The target was coenzyme PQQ synthesis protein D (PqqD) from Intrasporangiaceae.

Target sequence: MTVYRIPKGVAFVVPDGEPDPPGVVFLMHVPDGLPQVLQNSAAWIWLSAVEGEPDVADAVAHLVGRAKHEVAADVEVFLADLVGRGLLEEEPSVP

Starting nanobody, numbered sequentially along the chain: QVQLQESGGGLVQPGGSLRLSCAASGTIRLRYSAGWYRQAPGKERELVASINMIARTKYAESVEGRFTISRDNVKNTLYLQMNSLKPEDTAMYYCRDSKTGSWGQGTQVTVSS

In silico complex, binder last:
Amino acid sequence: MTVYRIPKGVAFVVPDGEPDPPGVVFLMHVPDGLPQVLQNSAAWIWLSAVEGEPDVADAVAHLVGRAKHEVAADVEVFLADLVGRGLLEEEPSVP
Amino acid sequence: QVQLQESGGGLVQPGGSLRLSCAASGTIRLRYSAGWYRQAPGKERELVASINMIARTKYAESVEGRFTISRDNVKNTLYLQMNSLKPEDTAMYYCRDSKTGSWGQGTQVTVSS
Repeated sequence: MTVYRIPKGVAFVVPDGEPDPPGVVFLMHVPDGLPQVLQNSAAWIWLSAVEGEPDVADAVAHLVGRAKHEVAADVEVFLADLVGRGLLEEEPSVP
Repeated sequence: QVQLQESGGGLVQPGGSLRLSCAASGTIRLRYSAGWYRQAPGKERELVASINMIARTKYAESVEGRFTISRDNVKNTLYLQMNSLKPEDTAMYYCRDSKTGSWGQGTQVTVSS
């Protein structure tokens, strides 16, 4: 599976007072972008991806308390959305 | 200015316990990816335990089952509970914040009879 990273020019912060793991991440294209908020499973998808989890869907499934197959399609769609919005960057995998 | 301060090291007998603390200040937040490393004389610094942004932990094989990493995001403090200490755990222990790449100055742990 493709490895993800934070694109150059994207800043993020987790607000103080969040649980561990957090349920909120603020993202912004610096310097001119508007802040965007990711909540709950959206936050966990992004965080798992940038942490380099070998299987993002599995990591997110664990966090939401569901089987991987119940969330995998939604996770894949959301990862693609994040890449398309410039909030995640794919590293091509070596065949 | 020191933004990561380790404490809690000392001399302990084999089989004993210690709890290390790492207090972060300034802009460093230990809720991101953080970890404990150690360096014995003549050896390279090695990862002991880490905790990432989704609270997933990793441990060096040599400490698994004996050490526990945790953090308190209110106090902005990282901990390492070290149980069943062995002489080979003797080292300088360092806190690291992965987001900034910052290191603390270290706290010495010495395990000997």

All structures and outcomes here were predicted rather than measured, and real binding may differ.

The first variant, M53→F, was predicted to be a far worse binder. The methionine, in CDR2, had rested against the target's F12, L47 and E51, its backbone hydrogen-bonding to E51. With phenylalanine, the nanobody could not be placed reliably, perhaps because a rigid ring did not fit where a flexible chain had. The starting design remained the incumbent, the best so far and the base for each variant until one beat it.

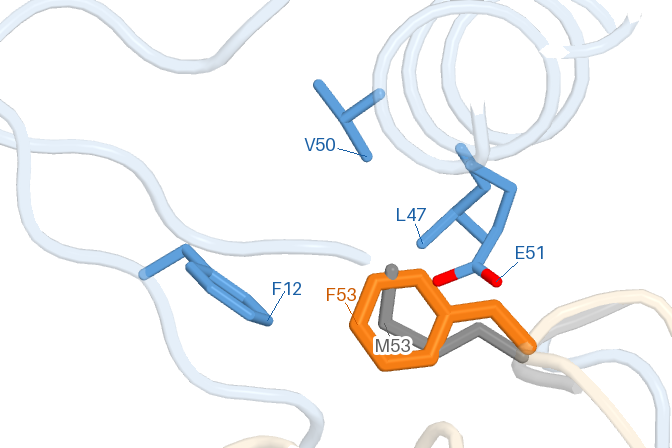
M53→F near target F12, L47 and E51, with the old side chain gray, the new one orange and target residues blue. Each close-up shows one of several predicted models, with close polar atoms joined by dashes; only those that persist from model to model count as bonds in the text.

With Y32→W and I51→R, predicted binding came out far weaker than for the incumbent. In CDR1, Y32 had touched the target's F12 and V14 and hydrogen-bonded to the V14 backbone, whereas tryptophan kept only F12. R51 in CDR2 gained a salt bridge to target D20, but the binder's R29, R31 and M53 each lost an interaction.

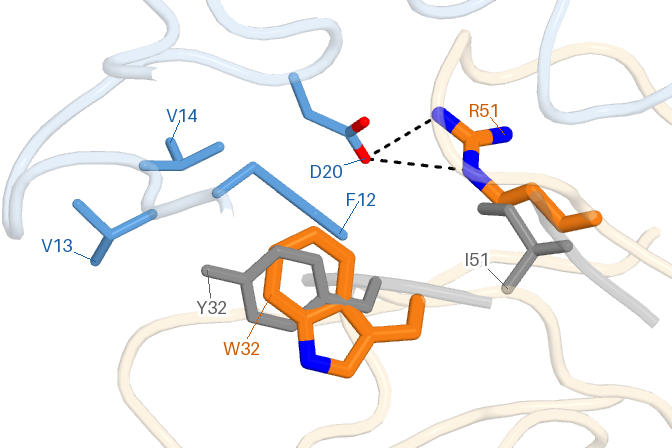
Y32→W and I51→R with target F12, V14 and D20.

Had R31→I, R56→P and K99→R been adopted, the expected hold on the target would have been far weaker. R31 had contacted target V14 and E18, R56 had paired with target E53, and K99 had leaned on target F12. No dependable complex emerged. Removing two arginines beside an acidic surface was a plausible cause, though neither edit was isolated.

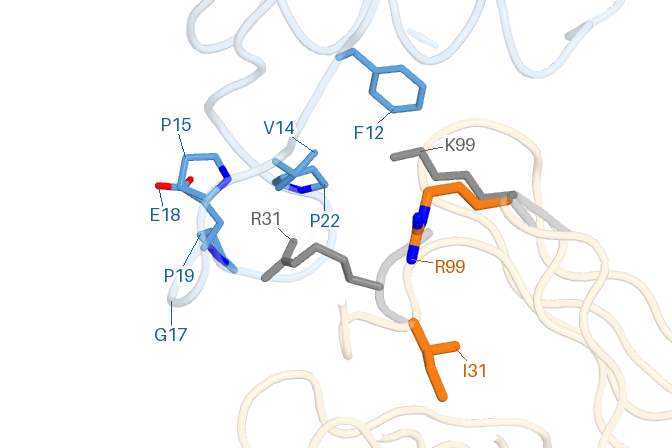
R31→I and K99→R laid onto the incumbent's pose, near target F12, V14 and E18.

Next came Y32→W, S33→T and N52→K: a far worse binder, by prediction. T33 preserved the hydrogen bond to target E51, and K52 stayed against that residue while adding a salt bridge to target E53. The visible loss was again at W32, which let go of target V14, suggesting that tyrosine's hold on that stretch mattered.

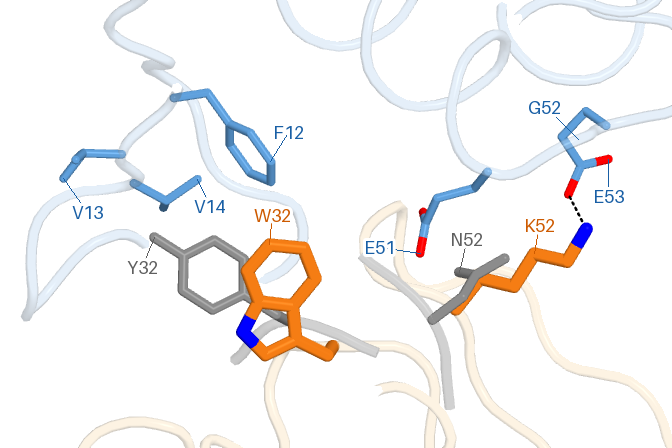
Y32→W and N52→K with target F12, V14, E51 and E53.

With K99→R alone, computed binding was about equal to the incumbent's. This CDR3 residue went from resting against target F12 to hydrogen-bonding with its backbone. The trade appeared to be an even one, and lysine stayed.

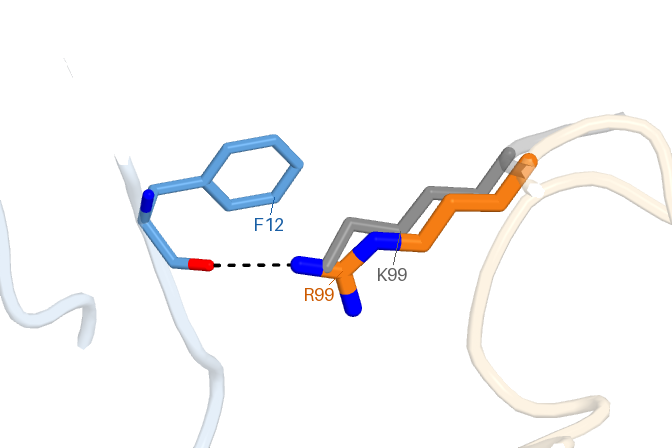
K99→R beside target F12.

Adopting R29→Y, N52→K and A55→L would have greatly loosened the predicted grip. In the incumbent, R29 formed a salt bridge with target D16, while N52 and A55 touched target E51 and D20, respectively. The variant had no trustworthy placement, so a lost charge pair could not be told apart from crowding by larger side chains.

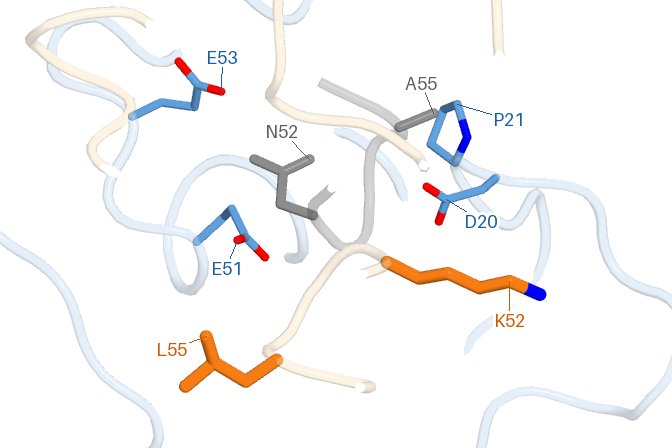
N52→K and A55→L near target D20, E51 and E53.

The combination of I51→F, I54→R and A55→V gave a much poorer binder in the model. I51 had made no steady contact and A55 had touched target D20, but I54 had nestled among the target's L47, S48, E53 and L63. A charged arginine may have suited that partly hydrophobic patch badly, although no reliable complex was available to show it.

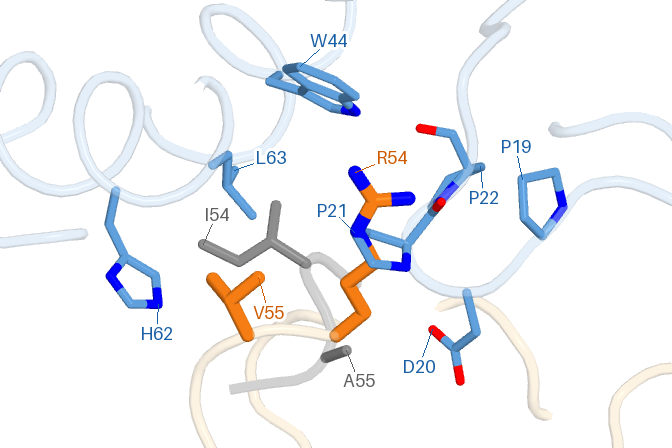
I54→R and A55→V laid onto the incumbent's pose, near target D20, P21, W44 and L63.

With R31→L, modelled binding fell far below the incumbent's. The CDR1 arginine had lain against target V14 and E18 and hydrogen-bonded to the E18 backbone. Leucine made no lasting contact. This single edit suggested that the target's acidic loop called for a long side chain with a positive, hydrogen-bonding tip.

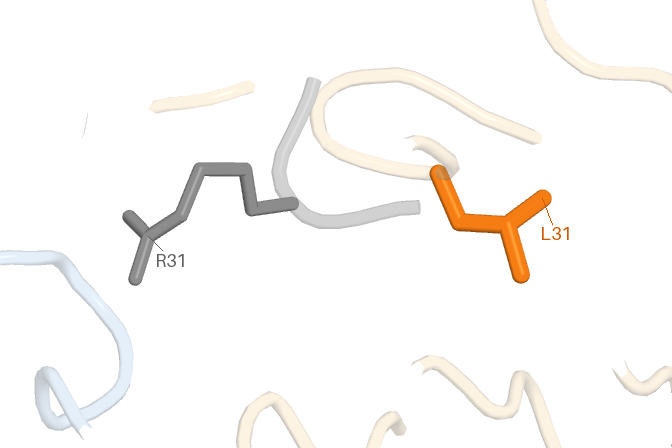
R31→L with the old binder laid onto the new pose and no target residue close enough to draw.

Had I28→V, Y32→F and M53→I been kept, the target would have been held more weakly, according to the prediction. Position 28 made no steady contact either way. F32, lacking tyrosine's hydroxyl, lost target V14, and I53 lost target F12. The binder's R56 picked up target D58 and A59, but its R29, R31 and K99 all gave up contacts.

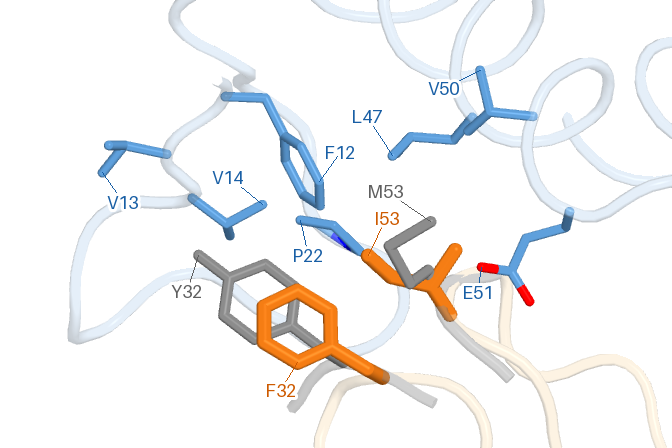
M53→I and Y32→F with target F12, V14, L47 and E51.

For R31→V, S33→K and I54→Y, the forecast was a far worse binder. The edits replaced residues that had engaged the target's V14 and E18, its E51, and its patch around L47, and no convincing arrangement was found. Valine may have shared leucine's shortcoming at position 31, but the other edits could also have contributed.

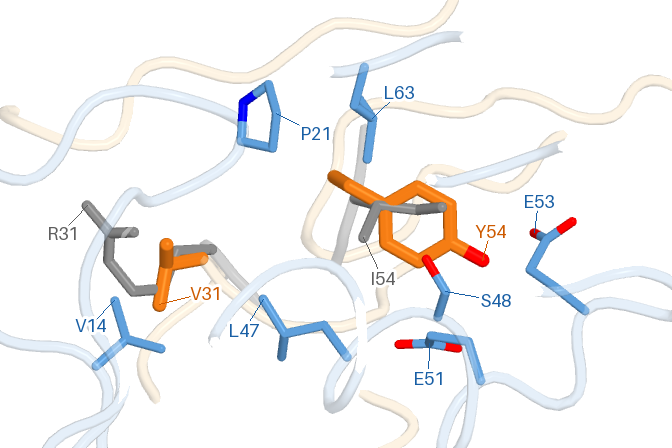
I54→Y and R31→V laid onto the incumbent's pose, near target V14, L47, S48 and L63.

With R29→H, Y32→V and I54→T, expected binding was far weaker than the incumbent's. The original side chains had reached target D16, the F12 and V14 pair, and the L47 patch, respectively. Each replacement was smaller and may have fallen short, but the complex was too uncertain to tell.

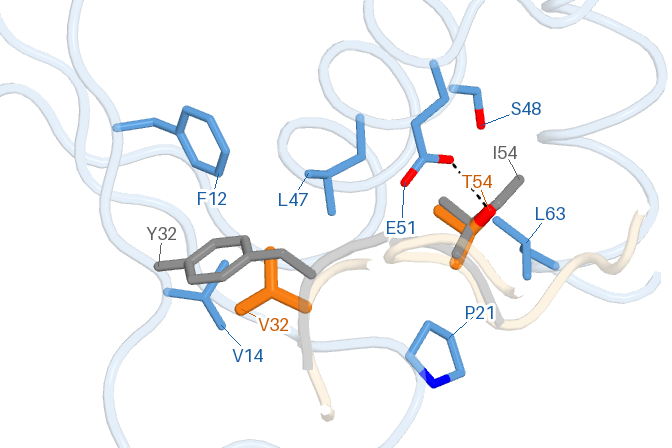
I54→T and Y32→V near target F12, V14, L47 and L63.

Adopting S33→R was predicted to tighten the hold on the target. Serine had offered target E51 a hydrogen bond. Arginine lay along that glutamate, formed a salt bridge with it and reached the backbone of target V50, so both length and charge probably helped. Meanwhile, the binder's R31 shifted from target E18 to D16 and the V14 backbone, and A55 left target D20. This variant became the incumbent.

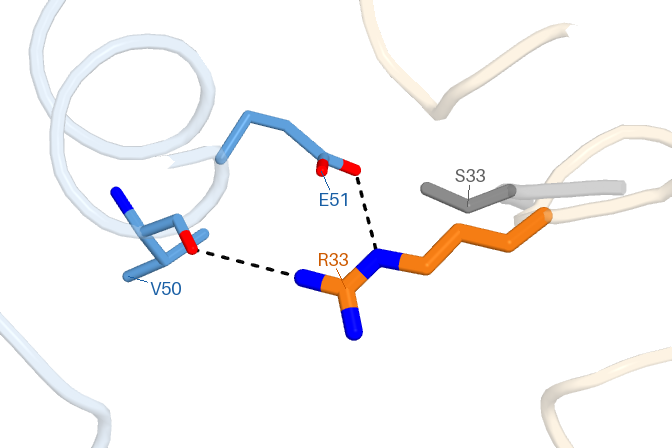
S33→R with target V50 and E51.

On that new base came R29→I and R56→Q: a far worse binder, as computed. I29 lost the salt bridge to target D16, and Q56 made just a hydrogen bond to target E53, where arginine had provided packing and a salt bridge. Both edits removed a positive charge facing an acidic residue, a likely reason for the drop.

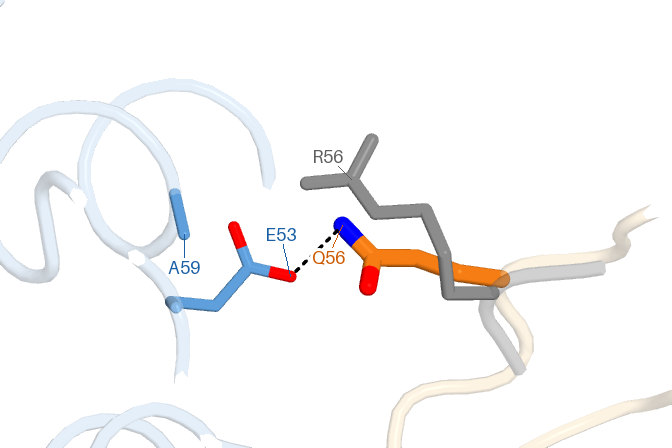
R56→Q near target E53 and A59.

With I54→T and R56→N, binding came out far weaker in the model. Isoleucine had touched target L47, S48 and E53, while the smaller, more polar threonine reached only L47. N56 reduced the salt bridge with target E53 to a hydrogen bond, and the binder's R31 lost its bond to the target's V14 backbone. Packing and charge were lost together, so their costs could not be separated.

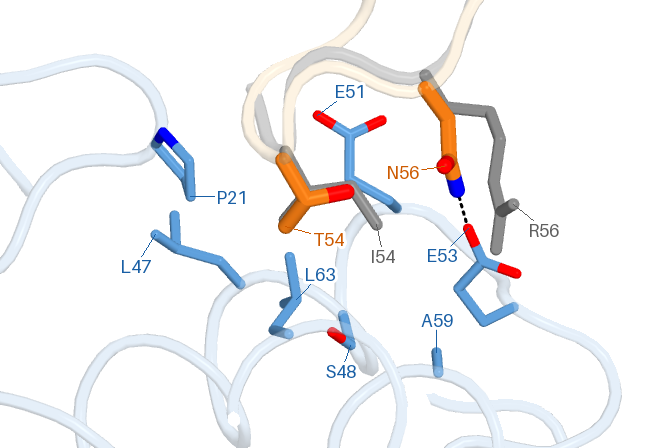
I54→T and R56→N with target L47, S48 and E53.

Taking up R31→K, I54→L and K99→R was expected to secure the target more tightly. K31 kept arginine's contacts with target V14 and D16 and added a hydrogen bond to the P15 backbone. L54 retained isoleucine's neighbors and also touched target E51. R99 settled against target F12 and bonded to its backbone, where lysine had only grazed it. The binder's A55 and N73 also engaged target D20. All three edits entered the incumbent, with none singled out, though K99→R alone had earlier been neutral.

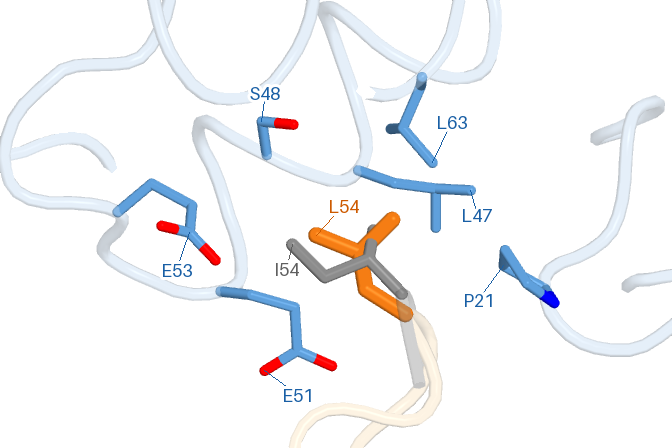
I54→L among target L47, S48, E51 and E53.

Then came A34→N and R56→K: a better binder, by prediction. Position 34 had no steady target contact before or after. K56 preserved the salt bridge to target E53 and also lay against it, while the binder's framework residue N73 moved its hydrogen bond from target D20 to the E18 backbone. Lysine may have fitted more snugly, but an indirect effect of N34 was also possible. Both edits were carried forward.

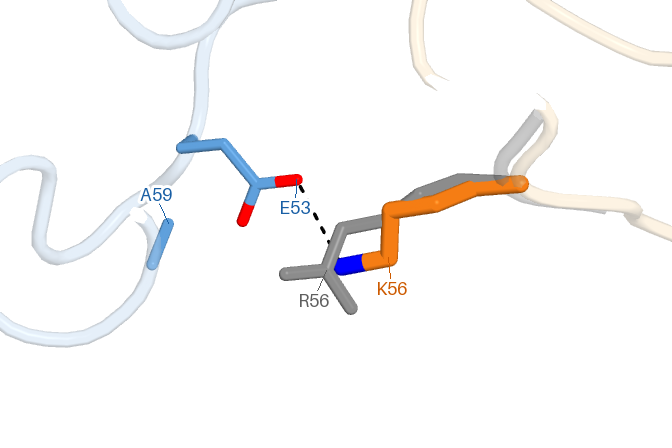
R56→K near target E53 and A59.

With L54→S, computed binding was far weaker than for the incumbent. Leucine had sat against the target's L47, S48, E51 and E53, and serine left the nanobody without a reliable placement. As a lone edit, this was the clearest sign that position 54 needed hydrophobic bulk.

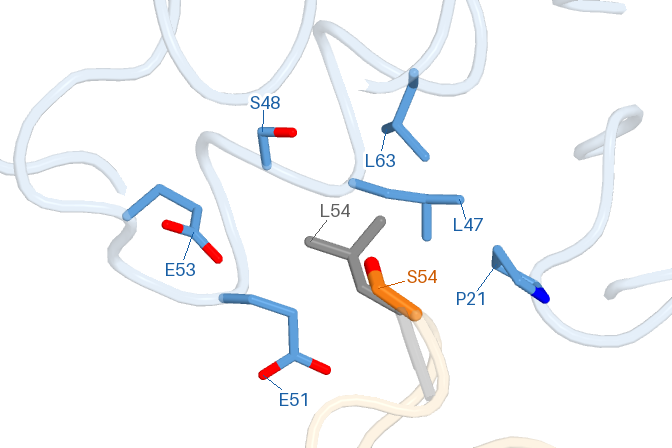
L54→S laid onto the incumbent's pose, near target L47, S48, E51 and E53.

Had K31→S, M53→F and L54→P been adopted, the predicted hold would have been far looser. They replaced the lysine that bound target V14, P15 and D16 and both hydrophobic residues against target L47, and no credible complex formed. M53→F had already fared badly alone, and proline may also have distorted CDR2. The incumbent stayed.

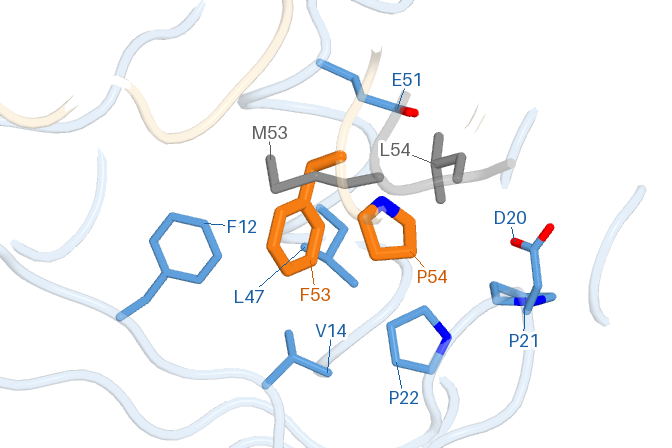
M53→F and L54→P near target F12, L47 and E51.

The best design overall carried R31→K, S33→R, A34→N, I54→L, R56→K and K99→R. It was predicted to bind far better than the start, with a confidently modelled interface.

Final sequence: QVQLQESGGGLVQPGGSLRLSCAASGTIRLKYRNGWYRQAPGKERELVASINMLAKTKYAESVEGRFTISRDNVKNTLYLQMNSLKPEDTAMYYCRDSRTGSWGQGTQVTVSS

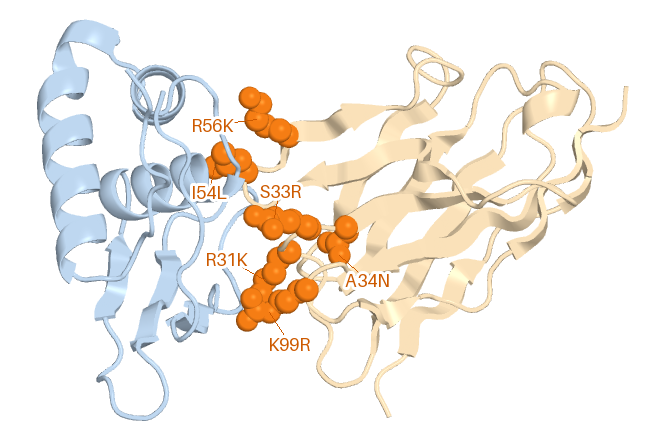
The final complex, with the target pale blue, the binder pale orange and side chains that differ from the start as orange spheres.

The predictions favored a binder with a hydrophobic center surrounded by positive charges. At the center, they preferred methionine at 53, against target F12, L47 and E51, and leucine or isoleucine at 54, against the helix bearing L47 and S48. Tyrosine at 32 spanned target F12 and V14 and supplied a hydrogen bond to the backbone that neither phenylalanine nor tryptophan kept.

Around that center, they favored long, basic side chains facing the target's acids: lysine or arginine at 31 for D16, arginine at 33 for E51, and lysine or arginine at 56 for E53. Of these, only arginine at 33 was shown to help as a lone edit. The binder's R71, never edited, paired with target D20, and R99 bonded to the target's F12 backbone.

The predictions disfavored an aromatic ring at 53, a small polar residue at 54, an uncharged residue at 31, and combinations that replaced Y32 or removed the charge at 29 or 56. New salt bridges did not rescue variants that gave up existing contacts, and the designs that advanced kept the central packing while extending the contacts around it.